Redesigning a minibinder for a fibronectin type III domain

Target, a fibronectin type III domain-containing protein from Bacteroidota: MNVPGNNLGLSEVRVFGKGYGEKPSQVKGFDVNRQTDRRDVGFSWKPVKGAQGYNIRWGIAPDKLYQSWLLYEVDDHFMRNLDRDTKYYFTIEAFNENGISEKSEIVEVR

Starting binder, 90 residues: MKRLTVEFRIPKNESFSDLEEVMRKADRLLIRFIFRVLKRMNAASIIQMSVREEDDYVIITFTHEFKNISEEELKKIREKLLAYLEEFLQ

Predicted starting complex, target first:
Amino acid sequence: MNVPGNNLGLSEVRVFGKGYGEKPSQVKGFDVNRQTDRRDVGFSWKPVKGAQGYNIRWGIAPDKLYQSWLLYEVDDHFMRNLDRDTKYYFTIEAFNENGISEKSEIVEVR
Amino acid sequence: MKRLTVEFRIPKNESFSDLEEVMRKADRLLIRFIFRVLKRMNAASIIQMSVREEDDYVIITFTHEFKNISEEELKKIREKLLAYLEEFLQ
């Protein structure tokens, strides 16, 4: 069994160690739409490079977003059991191991 | 699919009087939990969280849904989540 004595792995690691991961950028194209059953809403957005999940914050006023719907490695873009006639406000953040993006603009859903 | 719901009732204090701050702290904790625990178990999940006030308490509710874990793995996740939440609430 030969083990290299020149420690090539350490040299490569030092060069590679300068590359830090970055948090995801802000989500764009975030849309929220009532479905045929108005108690349901669907979501769509442009996927963010490097994101591992998304956090949808929502509530009954732009300054009262006290609900969170964290999606980790799932394709579920659909929320049920909302009140059919209440206005809701939604925003979305992308996240990965390096951090959380700035939130999107807030979307009002009638 | 397996489901875990946890609810905390926390007396209001300097750390738990601003619901927006509570939401931000909880979001950061849950994301840390995702990468420290769920990623290592390959557990895709949906986490619903809400924060509200009732009298002199802040109520935090978490509902976790998991797609591909065993009952034994769910028990481990529950124990770890409760430990994380207790640390957070100190």
């Amino acid at each position: 069994m030969n083990v290299p004595g020149n420690n090539l792995g350490l040299s490569e690691v030092r060069v590679f160690g300068k590359g830090y991961g970055e948090k995801p950028s802000q989500v764009k194209g975030f849309d929220v739409n009532r479905q045929t059953d108005r108690r349901d809403v669907g979501f769509s957005w442009k996927p963010v490079k490097g994101a591992q999940g998304y956090n949808i914050r929502w509530g009954i006023a732009p300054d009262k977003l006290y609900q969170s719907w964290l999606l980790y490695e799932v394709d579920d873009h659909f929320m049920r059991n909302l009140d059919r006639d209440t206005k809701y406000y939604f925003t979305i953040e992308a996240f990965n191991e390096n951090g959380i993006s700035e939130k999107s603009e807030i979307v009002e859903v009638r | 699919m397996k489901r875990l719901t946890v609810e905390f009732r926390i007396p209001k204090n300097e750390s738990f009087s601003d619901l927006e701050e509570v939401m931000r702290k909880a979001d950061r904790l849950l994301i840390r939990f995702i990468f420290r625990v769920l990623k290592r178990m390959n557990a895709a999940s949906i986490i619903q969280m809400s924060v509200r006030e009732e009298d002199d308490y802040v109520i935090i509710t978490f509902t976790h849904e998991f797609k591909n874990i065993s009952e034994e793995e769910l028990k481990k996740i529950r124990e770890k989540l409760l430990a994380y939440l207790e640390e957070f609430l100190q």

The site comprises the target's strand residues Q67 to Y72, neighbouring strand residues including Q52, N55, R57, E93 and F95, and loop residues such as Y66, E73, E97 and I100. The binder's second strand pairs with the target's backbone, while its first helix lies across the side chains.

Every structure and outcome here is computed, with nothing measured in a laboratory. Each trial changes binder residues in the parent, the best design so far, and is compared with it.

1. Q: Should L19->W + F35->M + K39->Q be avoided? A: Yes, predicted binding drops sharply. In the first helix, W19 and M35 keep their predecessors' target partners, but uncharged Q39 gives up the salt bridge to target E97 and leans on target Y72. That loss may contribute, though no change is isolated.

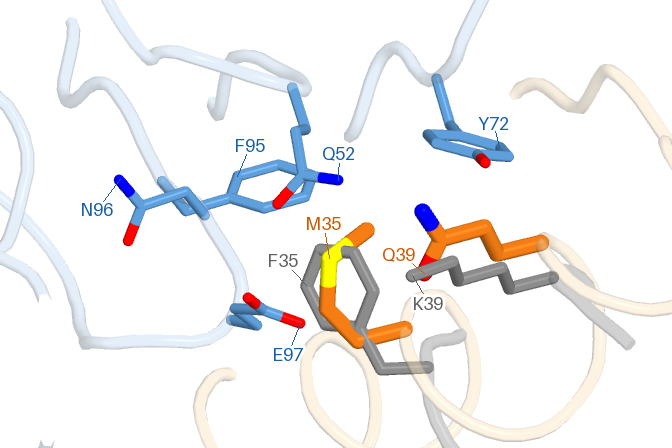
F35->M + K39->Q near target Y72, F95 and E97, with old side chains gray, new ones orange and target residues blue. In every panel, a dashed line is a polar contact in that particular model; the discussion ignores those that don't recur across predictions.

2. Q: Rate A44->K: helps, hurts, or neutral? A: It is predicted to help, and becomes the parent. This loop residue rests against target E73 before and after. A positive charge plausibly suits that acidic neighbour, although no salt bridge appears.

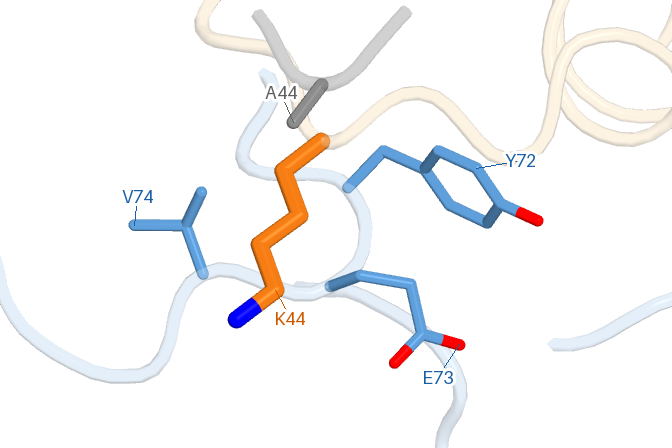
A44->K beside target Y72, E73 and V74.

3. Q: Say we engineer K76->S into the binder. Gain, loss, or no real change? A: No real change is predicted, so the parent stays. Neither side chain at this second-helix position keeps contact with the target.

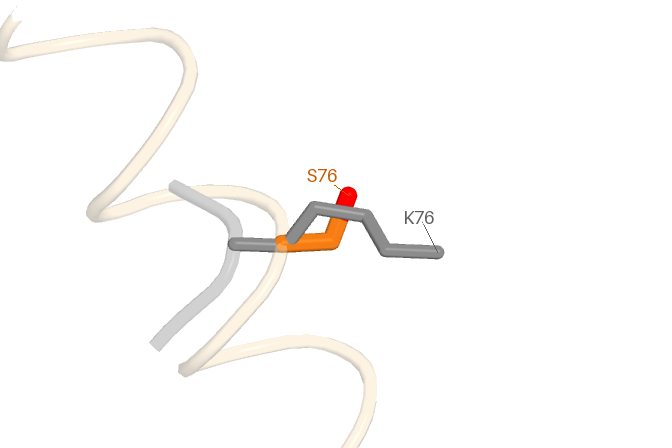
K76->S, with the old binder overlaid on the new pose and no target residue nearby.

4. Q: Could you tell me whether M23->F + F35->Y + K39->E loses or gains affinity? A: It loses predicted affinity. F23 keeps methionine's contacts, and Y35 adds hydrogen bonds to target Q52 and the E97 backbone. However, E39 replaces a salt bridge with like charges near target E97, and binder D27 loses its bridge to target R57. These costs may outweigh the new bonds.

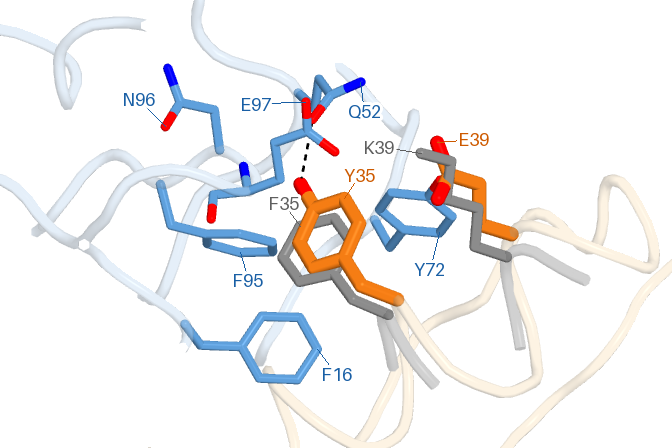
F35->Y + K39->E near target Q52, F95 and E97.

5. Q: Is this binder improved by L30->I + F35->W + K80->R? A: It appears not; predicted binding worsens greatly. I30 still touches target L70, and position 80 remains off the interface. W35 leaves target Q52, Y72, F95 and N96, touching only F16 and E97. Tryptophan may be too bulky here, though it is not tested alone.

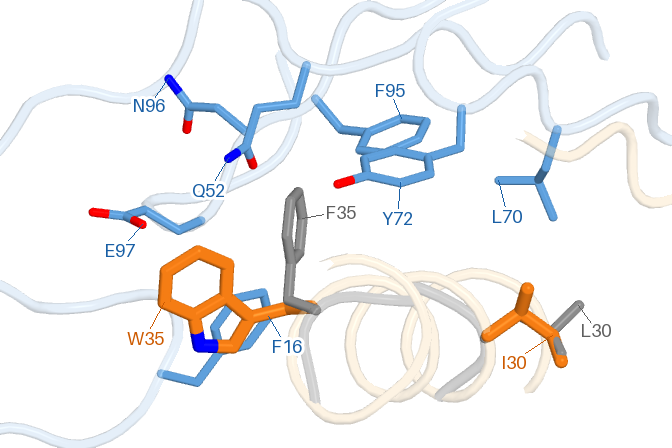
L30->I + F35->W near target F16, L70, Y72 and F95.

6. Q: Is the binder worse than the parent after I31->V + R40->I + K80->E? A: Yes, it is predicted to bind worse. Positions 40 and 80 have no lasting target contact. The shorter V31 keeps target F95 and I100 but no longer reaches L70, so poorer filling of this hydrophobic patch is a possible cause.

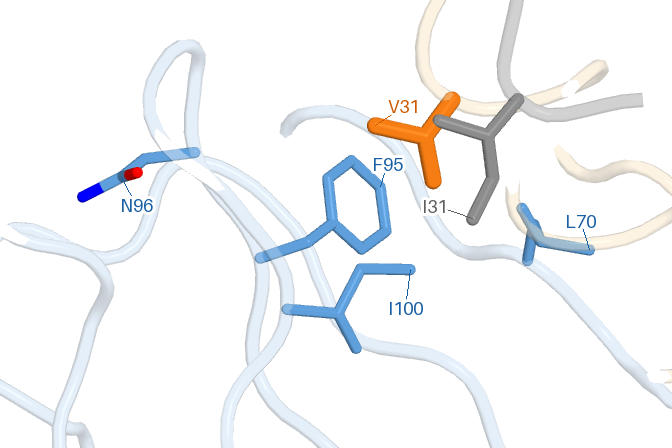
I31->V near target L70, F95 and I100.

7. Q: Should I34->V be avoided? A: Not necessarily; the prediction is neutral, and the parent stays. Valine keeps this helix position against target Y72 but loses F95, a contact that seems dispensable.

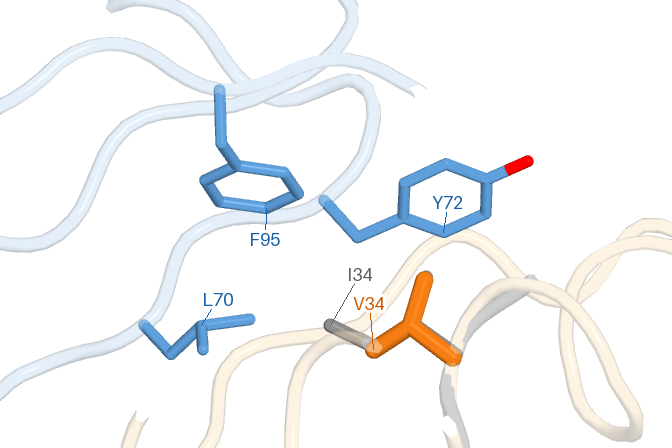
I34->V near target L70, Y72 and F95.

8. Q: Rate F35->E: helps, hurts, or neutral? A: It hurts predicted binding badly. Phenylalanine nestles among target Q52, Y72, F95, N96 and E97, whereas glutamate touches only E97. Trading a ring for a negative charge probably suits neither the aromatic neighbours nor the acidic one.

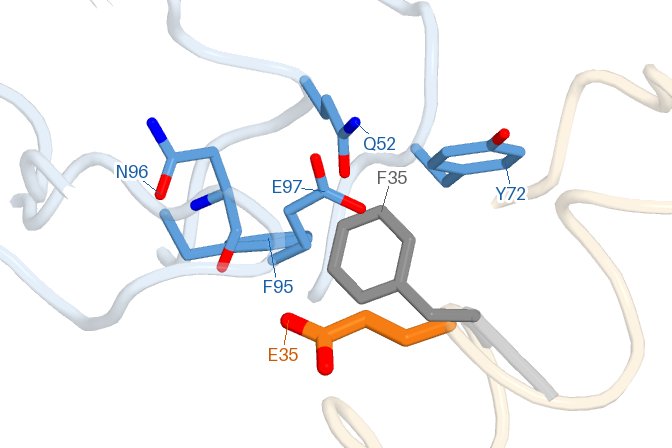
F35->E near target Q52, Y72, F95 and E97.

9. Q: Say we introduce K39->R + I46->F + Q48->N. Gain, loss, or no real change? A: No real change in predicted binding, and none is kept. R39 preserves the salt bridge to target E97. On the strand, F46 retains target W69, L71 and V74 and adds D76, while the shorter N48 only grazes W69. Small gains and losses may cancel.

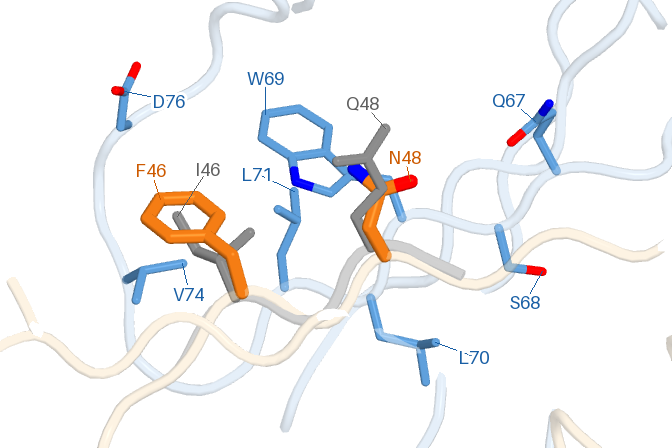
I46->F + Q48->N near target W69, L71, V74 and D76.

10. Q: Does the E72->L variant lose or gain affinity? A: Neither, by prediction, so the parent stands. This second-helix position holds no lasting contact with the target, whether acidic or hydrophobic.

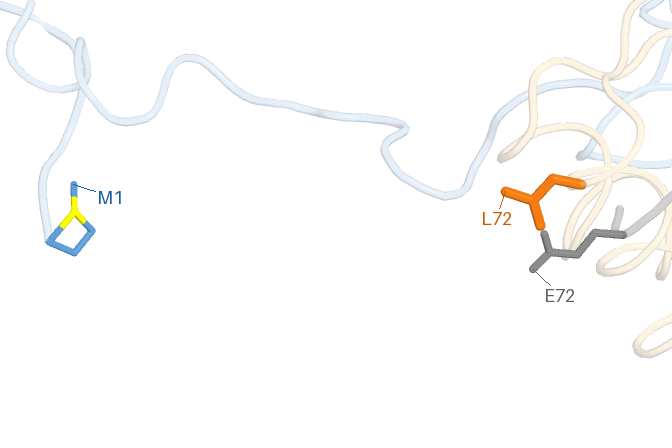
E72->L near target M1.

11. Q: Is this binder improved by S45->V? A: It appears so: predicted binding improves, and V45 joins K44 in the parent. The backbone hydrogen bond to target Y72 remains, and valine now also packs against that residue. Binder I47 gains contact with target L70 as binder L30 loses it. Valine's added nonpolar surface and preference for strands could both help.

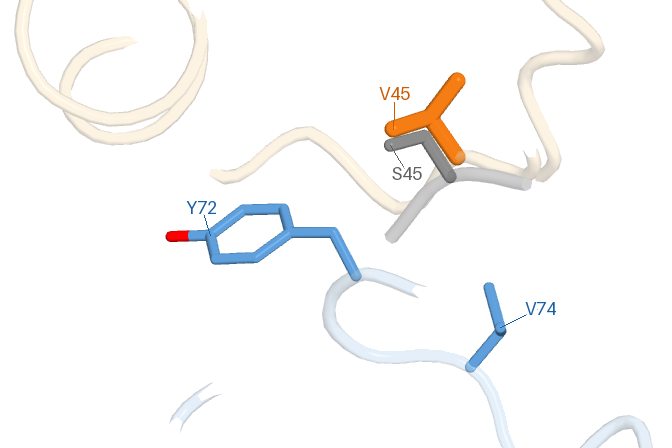
S45->V beside target Y72 and V74.

12. Q: Is the binder worse after R24->K + F35->T + S50->F? A: No, it is predicted to bind about the same, and the parent stays. K24 loses both a salt bridge to target E93 and an unfavourable approach to R57. T35 keeps target F95, N96 and E97 but loses Q52 and Y72. Meanwhile F50 settles against target Q67 and binder L38 reaches Y72, perhaps compensating. Phenylalanine at 35 is evidently not essential in every combination.

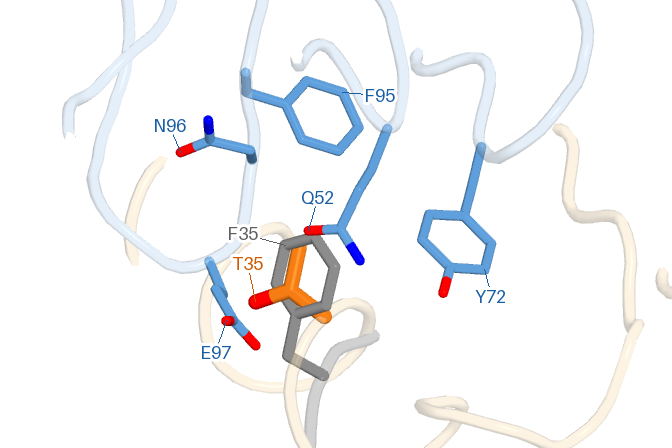
F35->T near target Q52, Y72, F95 and E97.

13. Q: Should I31->F be avoided? A: Not necessarily; it is neutral in prediction and is not kept. The ring retains target L70, F95 and I100, but the pose shifts and binder E20 and M23 lose target R57. The patch seems to tolerate a larger hydrophobic residue without rewarding it.

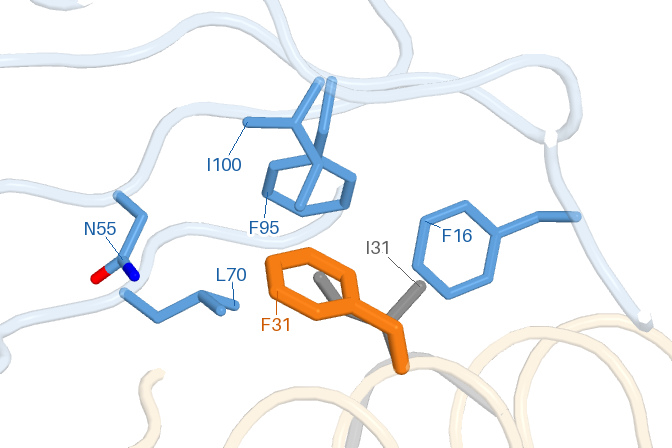
I31->F near target L70, F95 and I100, with the old binder overlaid on the new pose.

14. Q: Rate I47->L: helps, hurts, or neutral? A: It hurts predicted binding. Leucine keeps the backbone hydrogen bond to target L70 but stops packing against it, although binder L30 regains that contact. Isoleucine, which branches next to the backbone, probably suits this strand position better.

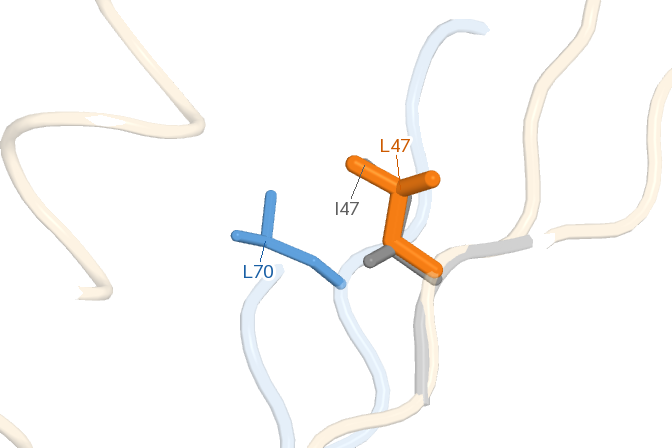
I47->L beside target L70.

15. Q: Say we make M23->A + D27->N + M49->Q. Gain, loss, or no real change? A: A predicted gain, and all three enter the parent. A23 keeps only target Y66. N27 retains hydrogen bonds to target N55 and S68, shedding both the R57 salt bridge and a like-charge approach to E93. Q49 still pairs with target S68. Binder S50 gains a hydrogen bond to target Q67, while binder V51 loses its backbone bond to Y66. Less crowding or repulsion could explain the gain, but no single change can be credited.

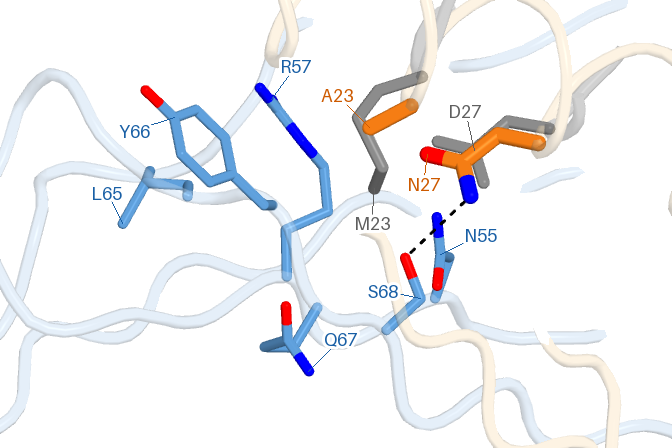
M23->A + D27->N near target N55, R57, Y66 and S68.

16. Q: Could you tell me whether I31->E + R36->N + I47->W loses or gains affinity? A: It loses a great deal of predicted affinity. E31 loses target L70 and places a charge against hydrophobic F95 and I100, a likely penalty. W47 keeps its contacts with target L70, though its bulk may also cost something. Position 36 stays off the interface.

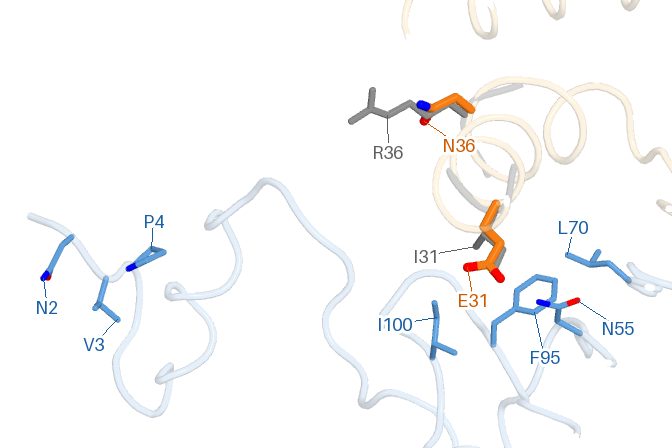
I31->E + R36->N with target P4, L70, F95 and I100.

17. Q: Is this binder improved by R24->N + I34->L + F35->L? A: It appears not; predicted binding worsens. N24 loses the salt bridge to target E93, L34 loses target F95, and L35 trades target Y72 for F16. The pose shifts, and binder I31 leaves target I100. Together, these changes may seat the helix less well.

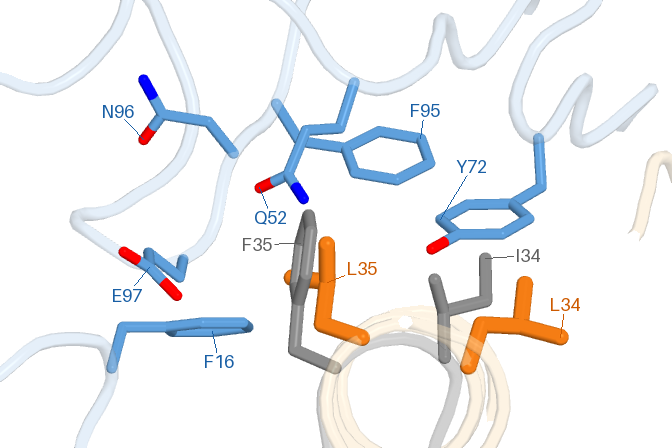
I34->L + F35->L near target F16, Y72 and F95, with the old binder overlaid on the new pose.

18. Q: Is the binder worse after R36->E? A: No, predicted binding is about the same, and the parent stays. Neither residue at this first-helix position keeps a target contact, which probably explains why reversing the charge matters little.

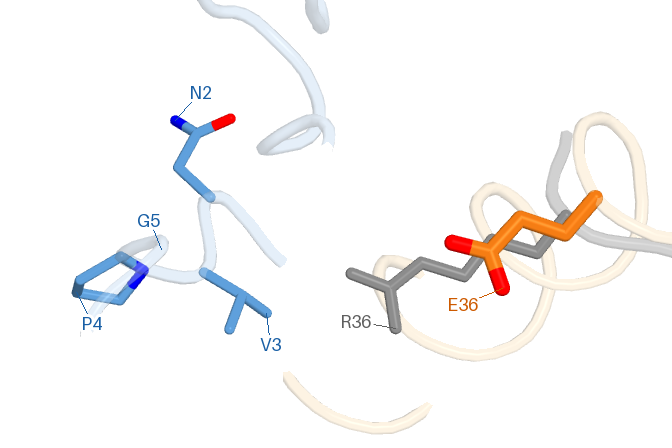
R36->E near target N2, V3, P4 and G5.

19. Q: Should R36->V be avoided? A: Not necessarily; the prediction is neutral, and the change is not kept. Valine, like the long, charged arginine it replaces, makes no lasting contact with the target.

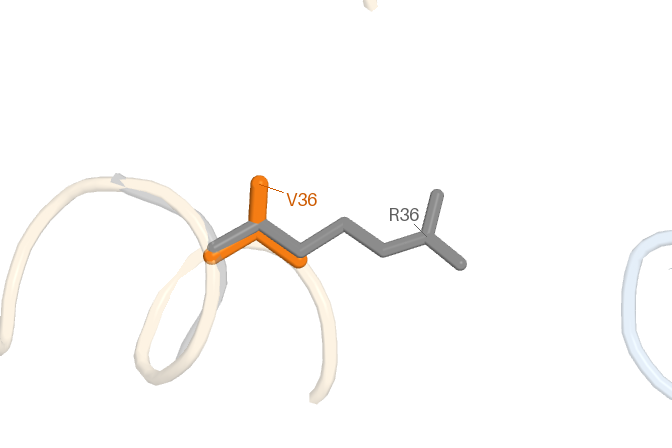
R36->V, with the old binder overlaid on the new pose and no target residue nearby.

The best design comes from trial 15 and carries M23->A + D27->N + A44->K + S45->V + M49->Q. Its interface is modelled with confidence, and it is predicted to bind far better than the start.

Final binder: MKRLTVEFRIPKNESFSDLEEVARKANRLLIRFIFRVLKRMNAKVIIQQSVREEDDYVIITFTHEFKNISEEELKKIREKLLAYLEEFLQ

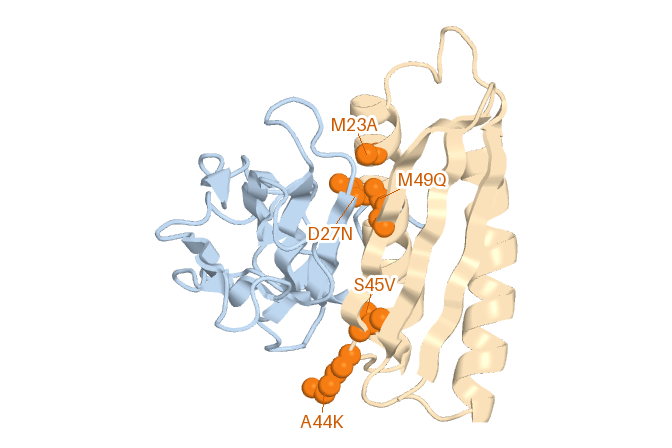
The final complex, with the target pale blue, the binder pale orange and changed side chains as orange spheres.

For this target, the predictions favor a strand that pairs through binder positions 45, 47 and 49 with target Y72, L70 and S68. They prefer valine at 45, isoleucine at 47 and lysine at 44, beside target E73.

On the helix, they favor a hydrophobic residue at 31 large enough to span target L70, F95 and I100, phenylalanine as the safest choice at 35, and a positive charge at 39 facing target E97, although 39 is never changed alone. Small A23 and neutral N27 suit the polar end of the site as a set with Q49. Binder positions 36, 72 and 76 tolerate the changes tried.

The clearest things to avoid are glutamate at 35 and leucine at 47. Glutamate at 31 or 39, valine at 31 and tryptophan at 35 are also suspect, on the weaker evidence of combined changes.